# Designing a minibinder against UPF0235 protein XU13_C0005G0058

The target was UPF0235 protein XU13_C0005G0058, from unclassified Candidatus Rokubacteria.

Target sequence: MRGASRADSALLRVRVQPRAGSDEVVGWDGATLRVRVHAAPVDGEANQALLALLARAFRVPRSAVTLVRGSHARHKLVRVEGCSLQTLEARIKAGLL

Starting binder: SILARLARILARDPELRREFAEDVEDFRAYRRKQGKEGSSPEEVAAEFEELARDFMVYFFGEQ

A model of the two together, with the target as the first chain:
């Protein structure tokens, strides 16, 4: 029997809606997480704010959330360590209730 | 090339064409914020290829 003690990670498609009134996680649209932000998601400061927002929404340490692709675009790939995608989906749904 | 492959995909998919146009708009905003309007054609092309690669990976996965 193989051991079950292994770090999970999830790779998320994130679609950013810029120029919003506030920073917030909107919810899932299919396999894509939709997020609203005030600032355009085109530079390092904006990206760090986005990753911090996601860490809070997912209830994971900030260090667990990294940007994989899309540094200058609203279509971003984000990796979350220590959680399965199923767990992250549940946490977002619970937070939106 | 990645740009030629992307061009063929976008020719057939109006929804993806709109999505890519948004990424191009954001890319141009990034370049203006960084003061890169005077970049060499080679630098611009390299950055644009990376944008296209990121778009392809987002929608279609690793190639």
């Amino acid at each position: 029997m193989r051991g079950a003690s292994r770090a999970d990670s999830a790779l998320l498609r994130v679609r950013v809606q810029p120029r919003a009134g506030s920073d917030e996680v909107v919810g899932w649209d299919g396999a894509t997480l939709r997020v609203r932000v005030h600032a355009a998601p085109v530079d390092g400061e904006a990206n760090q704010a986005l990753l911090a927002l996601l860490a809070r929404a997912f209830r994971v340490p900030r260090s667990a959330v990294t940007l994989v692709r899309g540094s200058h675009a609203r279509h971003k790939l984000v990796r979350v360590e220590g959680c399965s995608l199923q767990t992250l989906e549940a946490r977002i749904k619970a937070g939106l209730l | 090339s990645i740009l030629a492959r992307l061009a063929r995909i976008l020719a057939r998919d109006p929804e993806l064409r709109r999505e890519f146009a948004e990424d191009v708009e954001d890319f141009r905003a990034y370049r203006r914020k960084q003061g890169k309007e005077g970049s060499s054609p080679e630098e611009v092309a390299a950055e644009f290829e990376e944008l296209a690669r990121d778009f392809m990976v987002y929608f279609f996965g690793e190639q």

All structures and binding outcomes here were predicted by computation, not measured.

## Helix 2 and the target's loops

The first variant combined Y30L and E50G. The binder's Tyr30, in helix 2, lay against target Val42 and His72, while its Glu50, in helix 3, had no steady target contact. Judged against the running best, still the starting design, this variant's predicted hold was far looser. It had no reliable modelled placement, and the two edits' effects could not be separated.

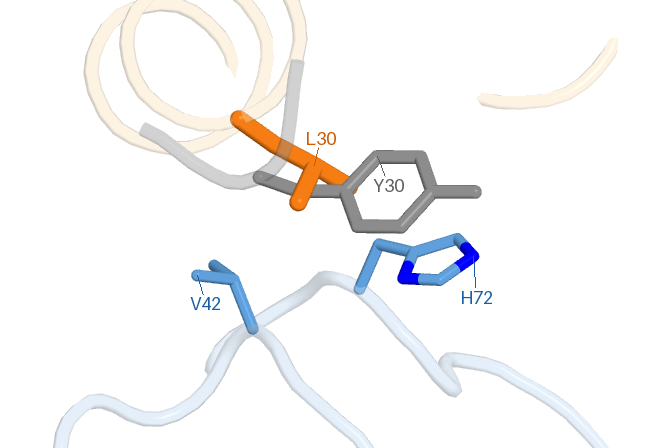
Y30L beside target Val42 and His72, with the old side chain gray, the new one orange and target residues blue. The close-ups each come from a single predicted structure, whose polar contacts are dashed; the text goes by what most predictions agree on, which may be fewer bonds.

Y30E replaced the same tyrosine with a carboxylate. The predicted affinity trailed that of the running best by a wide margin. No dependable complex emerged, perhaps because a charged group was a poor substitute for a ring beside the target's nonpolar Val42.

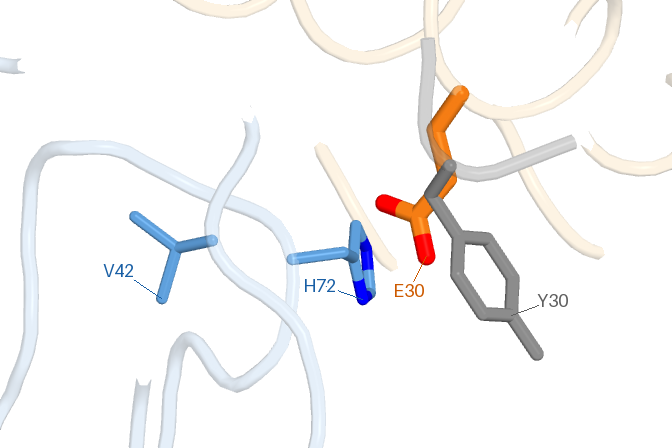
Y30E beside target Val42 and His72.

E19L changed a helix 2 glutamate that formed a salt bridge with target Arg15 and both touched and hydrogen-bonded to target His75. The binder bearing it was predicted to underperform the running best badly. Leucine still touched His75 but made neither polar interaction, suggesting that nonpolar contact alone was insufficient here.

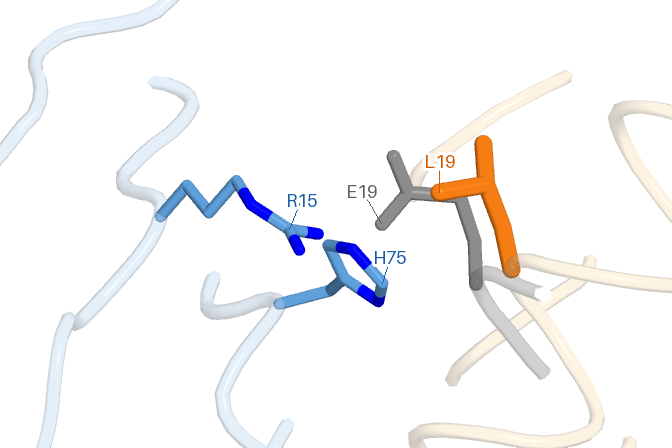
E19L beside target Arg15 and His75.

E19D shortened that same glutamate by one carbon and kept its charge. Judged against the running best, the variant's predicted hold was firmer, and E19D was carried forward. Asp19 only touched target His75. Elsewhere, binder Asp26 gained contact with target Ala73, and binder Asp23 lost a hydrogen bond to the target's Arg74 backbone. These contacts did not clearly explain the gain, though the contrast with leucine suggested that negative charge near target Arg15 mattered.

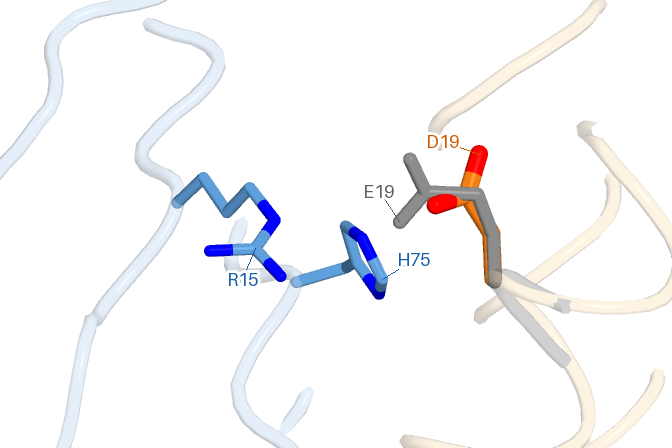
E19D beside target Arg15 and His75.

D26S replaced an aspartate that touched target Val42, Ala73 and Arg74, engaging the last through a salt bridge and a hydrogen bond to its backbone. The predicted affinity exceeded that of the running best, and D26S was kept. Ser26 touched only Ala73, but binder Asp23 gained hydrogen bonds to the backbone of target Arg74 and His75, and the backbones of binder Phe27 and target His72 formed another. The smaller residue may have let the helix settle against this loop.

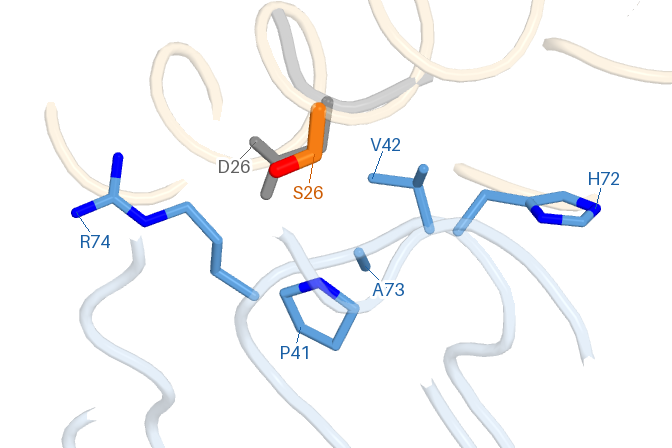
D26S beside target Val42, His72, Ala73 and Arg74.

## Helix 3 and the target's strands

Y58R replaced a helix 3 tyrosine that nestled among target Arg13, Val14, His75, Lys76 and Leu77. Its backbone hydrogen-bonded to Arg13, and its side chain to the Val14 backbone. The binder bearing Y58R was predicted to fall far short of the running best. Its placement was uncertain, plausibly because arginine removed the ring and brought positive charge to an already basic patch.

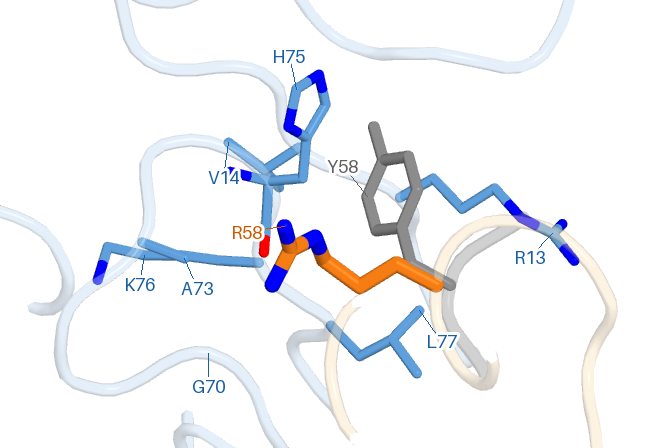
Y58R, overlaid on the earlier design's pose, among target Arg13, Val14, His75, Lys76 and Leu77.

The next variant paired Y58N, at that same tyrosine, with D19L. In the running best, binder Asp19 touched target His75 and now showed a salt bridge to target Arg15. The variant's predicted hold was far looser, with no trustworthy binding arrangement. Either edit could have contributed, since leucine at 19 had already fared poorly and asparagine offered much less surface than tyrosine.

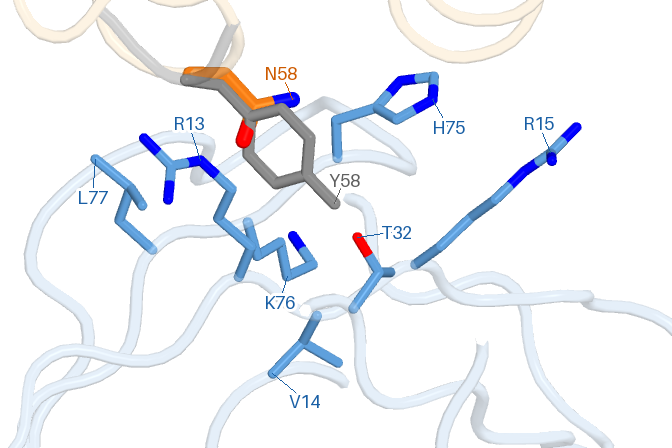
Y58N, overlaid on the earlier design's pose, among target Arg13, Val14, His75, Lys76 and Leu77.

Y58M put a flexible, nonpolar chain in the tyrosine's place on the target's strands. The computed affinity trailed far behind that of the running best. Met58 kept the backbone bond to target Arg13 and touched target His75, Lys76 and Leu77, but lost both interactions with target Val14. Binder Asp54 also parted from target Gly70. Hydrophobicity alone apparently could not replace the ring and its hydroxyl.

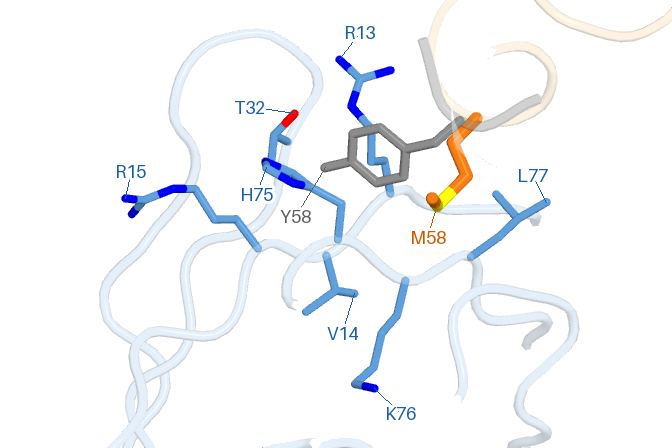
Y58M among target Arg13, Val14, His75, Lys76 and Leu77.

## Aromatic and charged positions on both helices

Y30M placed methionine where the binder's tyrosine met target Val42 and His72. This binder was predicted to underperform the running best by a large margin. Methionine reached both partners, but the backbone bond between binder Phe27 and target His72 disappeared. A flat, rigid ring may have supported that loop better.

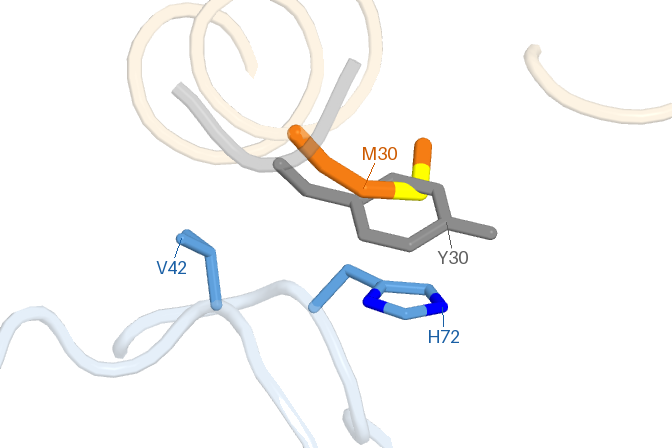
Y30M beside target Val42 and His72.

E22R and K33R came together in helix 2. Binder Glu22 had formed a salt bridge with target Arg15 and touched target Arg74, while binder Lys33 had leaned on target Asp43 and paired with its charge. Judged against the running best, the modelled hold was much looser. Arg33 preserved its salt bridge, whereas Arg22 put positive charge near Arg74. Repulsion was a likely cause, although neither edit was tried alone.

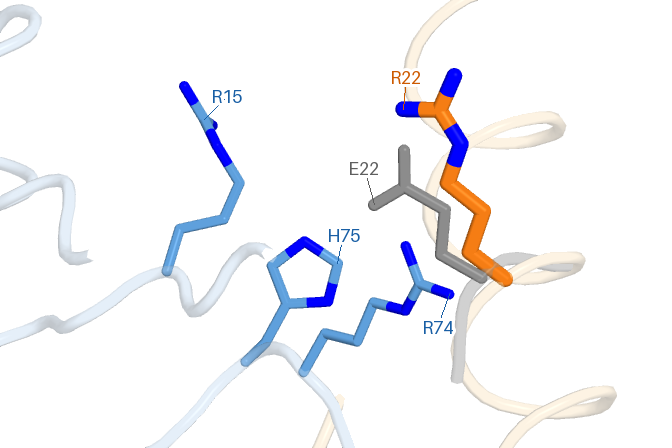
E22R beside target Arg15, Arg74 and His75.

Y58H substituted a smaller ring for the tyrosine spanning the target's strands. The predicted affinity fell far below that of the running best. His58 touched target Arg13, His75 and Lys76 and hydrogen-bonded to the Lys76 backbone, but missed target Val14 and Leu77. As with methionine, the lost reach to Val14 may have mattered.

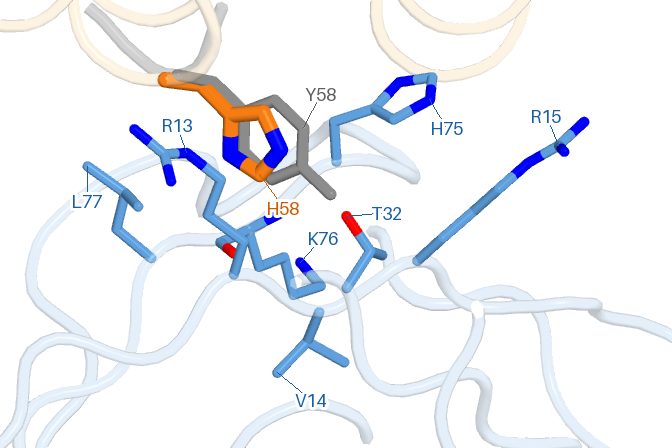
Y58H among target Arg13, Val14, His75, Lys76 and Leu77.

## Around the target's loop from Gly70 to Arg74

D23Y replaced a helix 2 aspartate that touched target Ala73 and His75, hydrogen-bonding to the His75 side chain and the backbone of target Arg74 and His75. The binder bearing it was predicted to do far worse than the running best. It found no convincing placement, probably because a bulky ring could not reproduce the carboxylate's compact network.

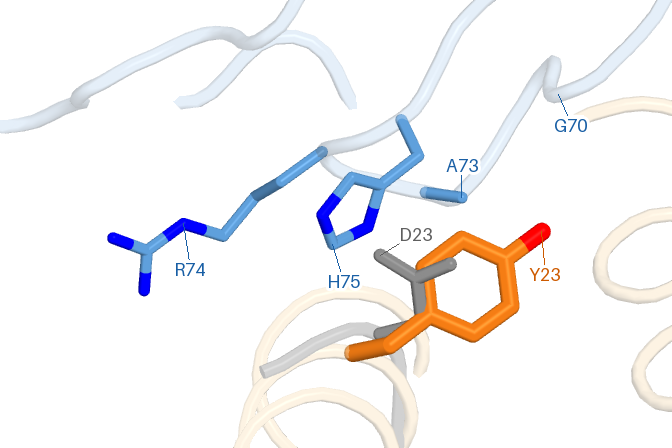
D23Y, overlaid on the earlier design's pose, beside target Ala73, Arg74 and His75.

S26N enlarged the binder serine that touched target Ala73. Judged against the running best, the predicted hold was neither clearly firmer nor looser, so serine stayed. Asn26 hydrogen-bonded to the backbone of target Pro41 and His72 and touched target His72, Ala73 and Arg74. The cost of stripping water from the amide may have offset these added contacts.

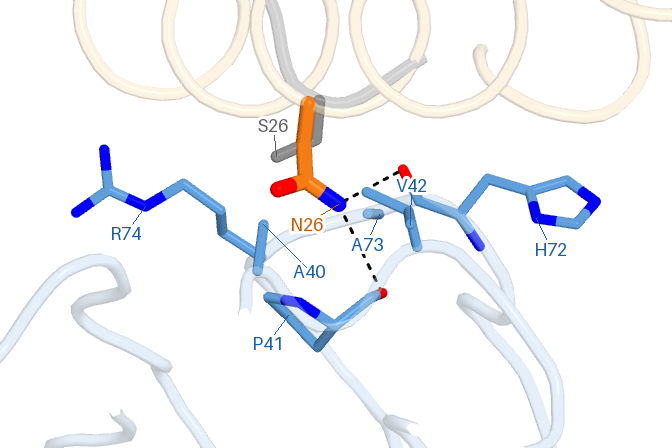
S26N beside target Pro41, His72, Ala73 and Arg74.

Y30W and Q34A were made together in helix 2. Binder Tyr30 had rested on target Val42 and His72, while binder Gln34 only grazed target Asp43. The predicted affinity exceeded that of the running best, and both edits were carried forward. Trp30 kept the same partners, and Ala34 had no consistent one. The broader ring may have covered the site better, but its contribution was not isolated.

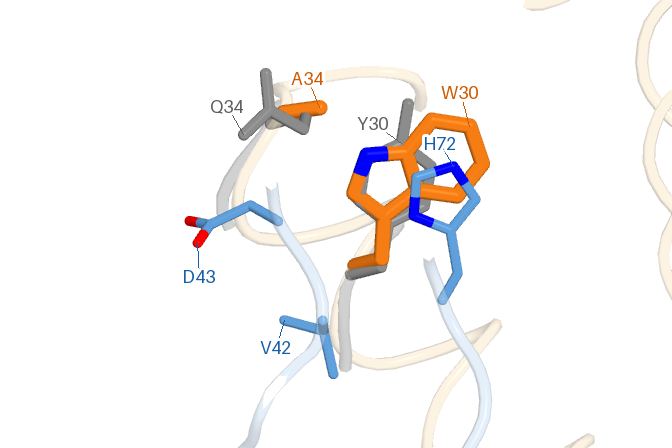
Y30W and Q34A beside target Val42, Asp43 and His72.

D23E lengthened the binder aspartate bonded to target Arg74 and His75. This binder was predicted to underperform the running best severely. Glu23 kept the hydrogen bonds, and binder Trp30 gained one to target His72. However, binder Ser26 lost contact with target Ala73, Phe27 its backbone bond to target His72, and Asp54 its packing against target Gly70. The extra carbon probably preserved the local network by displacing its surroundings.

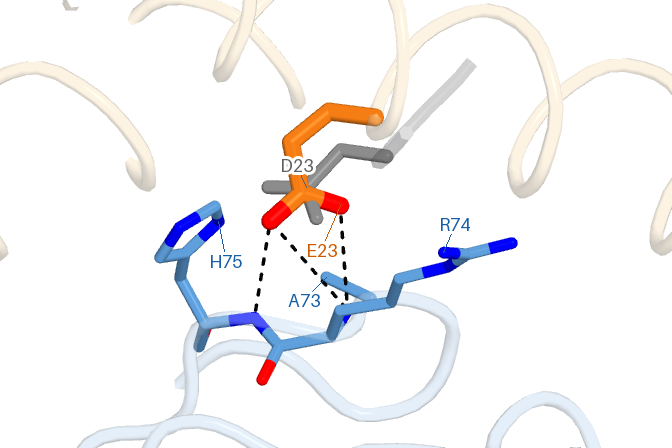
D23E beside target Ala73, Arg74 and His75.

L51A and D54E changed helix 3. Binder Leu51 had only brushed target Ala73, while binder Asp54 lay against target Arg69 and Gly70, forming a salt bridge with the first and a hydrogen bond to the backbone of the second. Judged against the running best, the predicted hold was looser. Ala51 made no steady contact, Glu54 merely touched Arg69, and binder Phe27 lost its bond to target His72. The longer acid may have fitted poorly, though losing leucine could also have contributed.

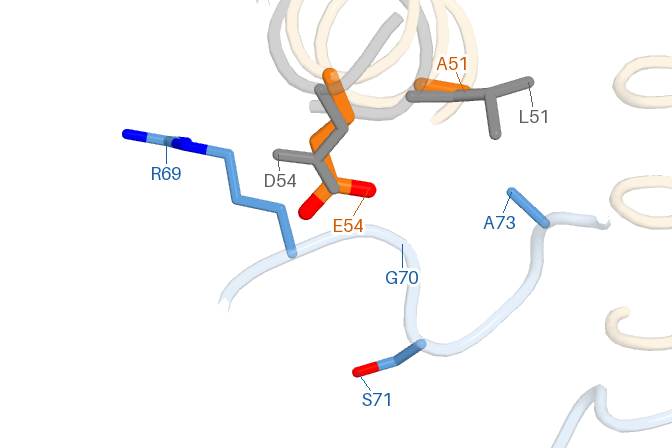
D54E and L51A beside target Arg69, Gly70 and Ala73.

E22L replaced the binder glutamate that paired with target Arg15 and touched target Arg74. The predicted affinity roughly equalled that of the running best, and the edit was not kept. Leu22 still touched Arg74 without the salt bridge, suggesting that this charge pair was dispensable.

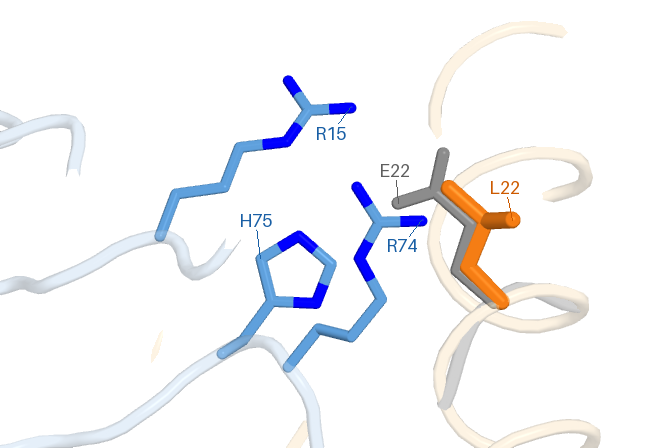
E22L beside target Arg15, Arg74 and His75.

## The interface as a whole

The best design carried E19D, D26S, Y30W and Q34A. It was predicted to bind far better than the start, with a confidently modelled interface.

Final binder: SILARLARILARDPELRRDFAEDVESFRAWRRKAGKEGSSPEEVAAEFEELARDFMVYFFGEQ

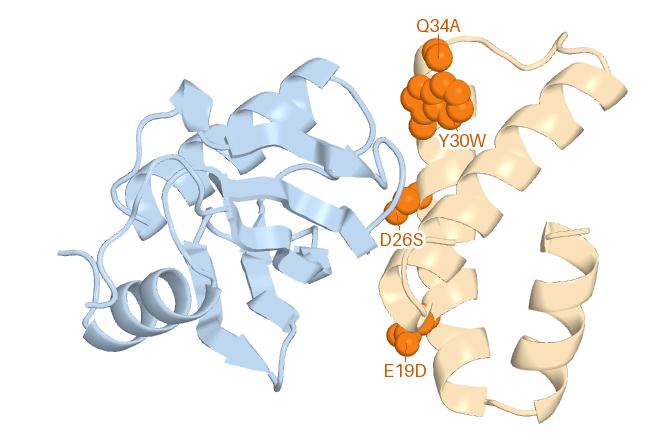
The final complex, with the target pale blue, the binder pale orange and side chains that differ from the start as orange spheres.

The predictions favored two aromatic anchors on the binder. One was Tyr58 on the target's strands, where arginine, methionine and histidine all fared far worse, as did the variant containing asparagine. The other was a large ring at 30 against target Val42 and His72, with tryptophan alongside Ala34 doing best.

They also favored short acids on the binder: Asp23 at the backbone of target Arg74 and His75, Asp19 near target Arg15 and His75, and, less certainly, Asp54 at target Arg69 and Gly70. Binder position 26 suited neutral serine or asparagine, while 22 accepted glutamate or leucine. The binder's Lys33 and Glu62 supplied salt bridges to target Asp43 and Arg69, and its Val57 and Phe59 added packing, though none was tested alone.

The models argued against removing either ring, putting leucine at 19, enlarging Asp23 and, probably, bringing positive charge close to target Arg74.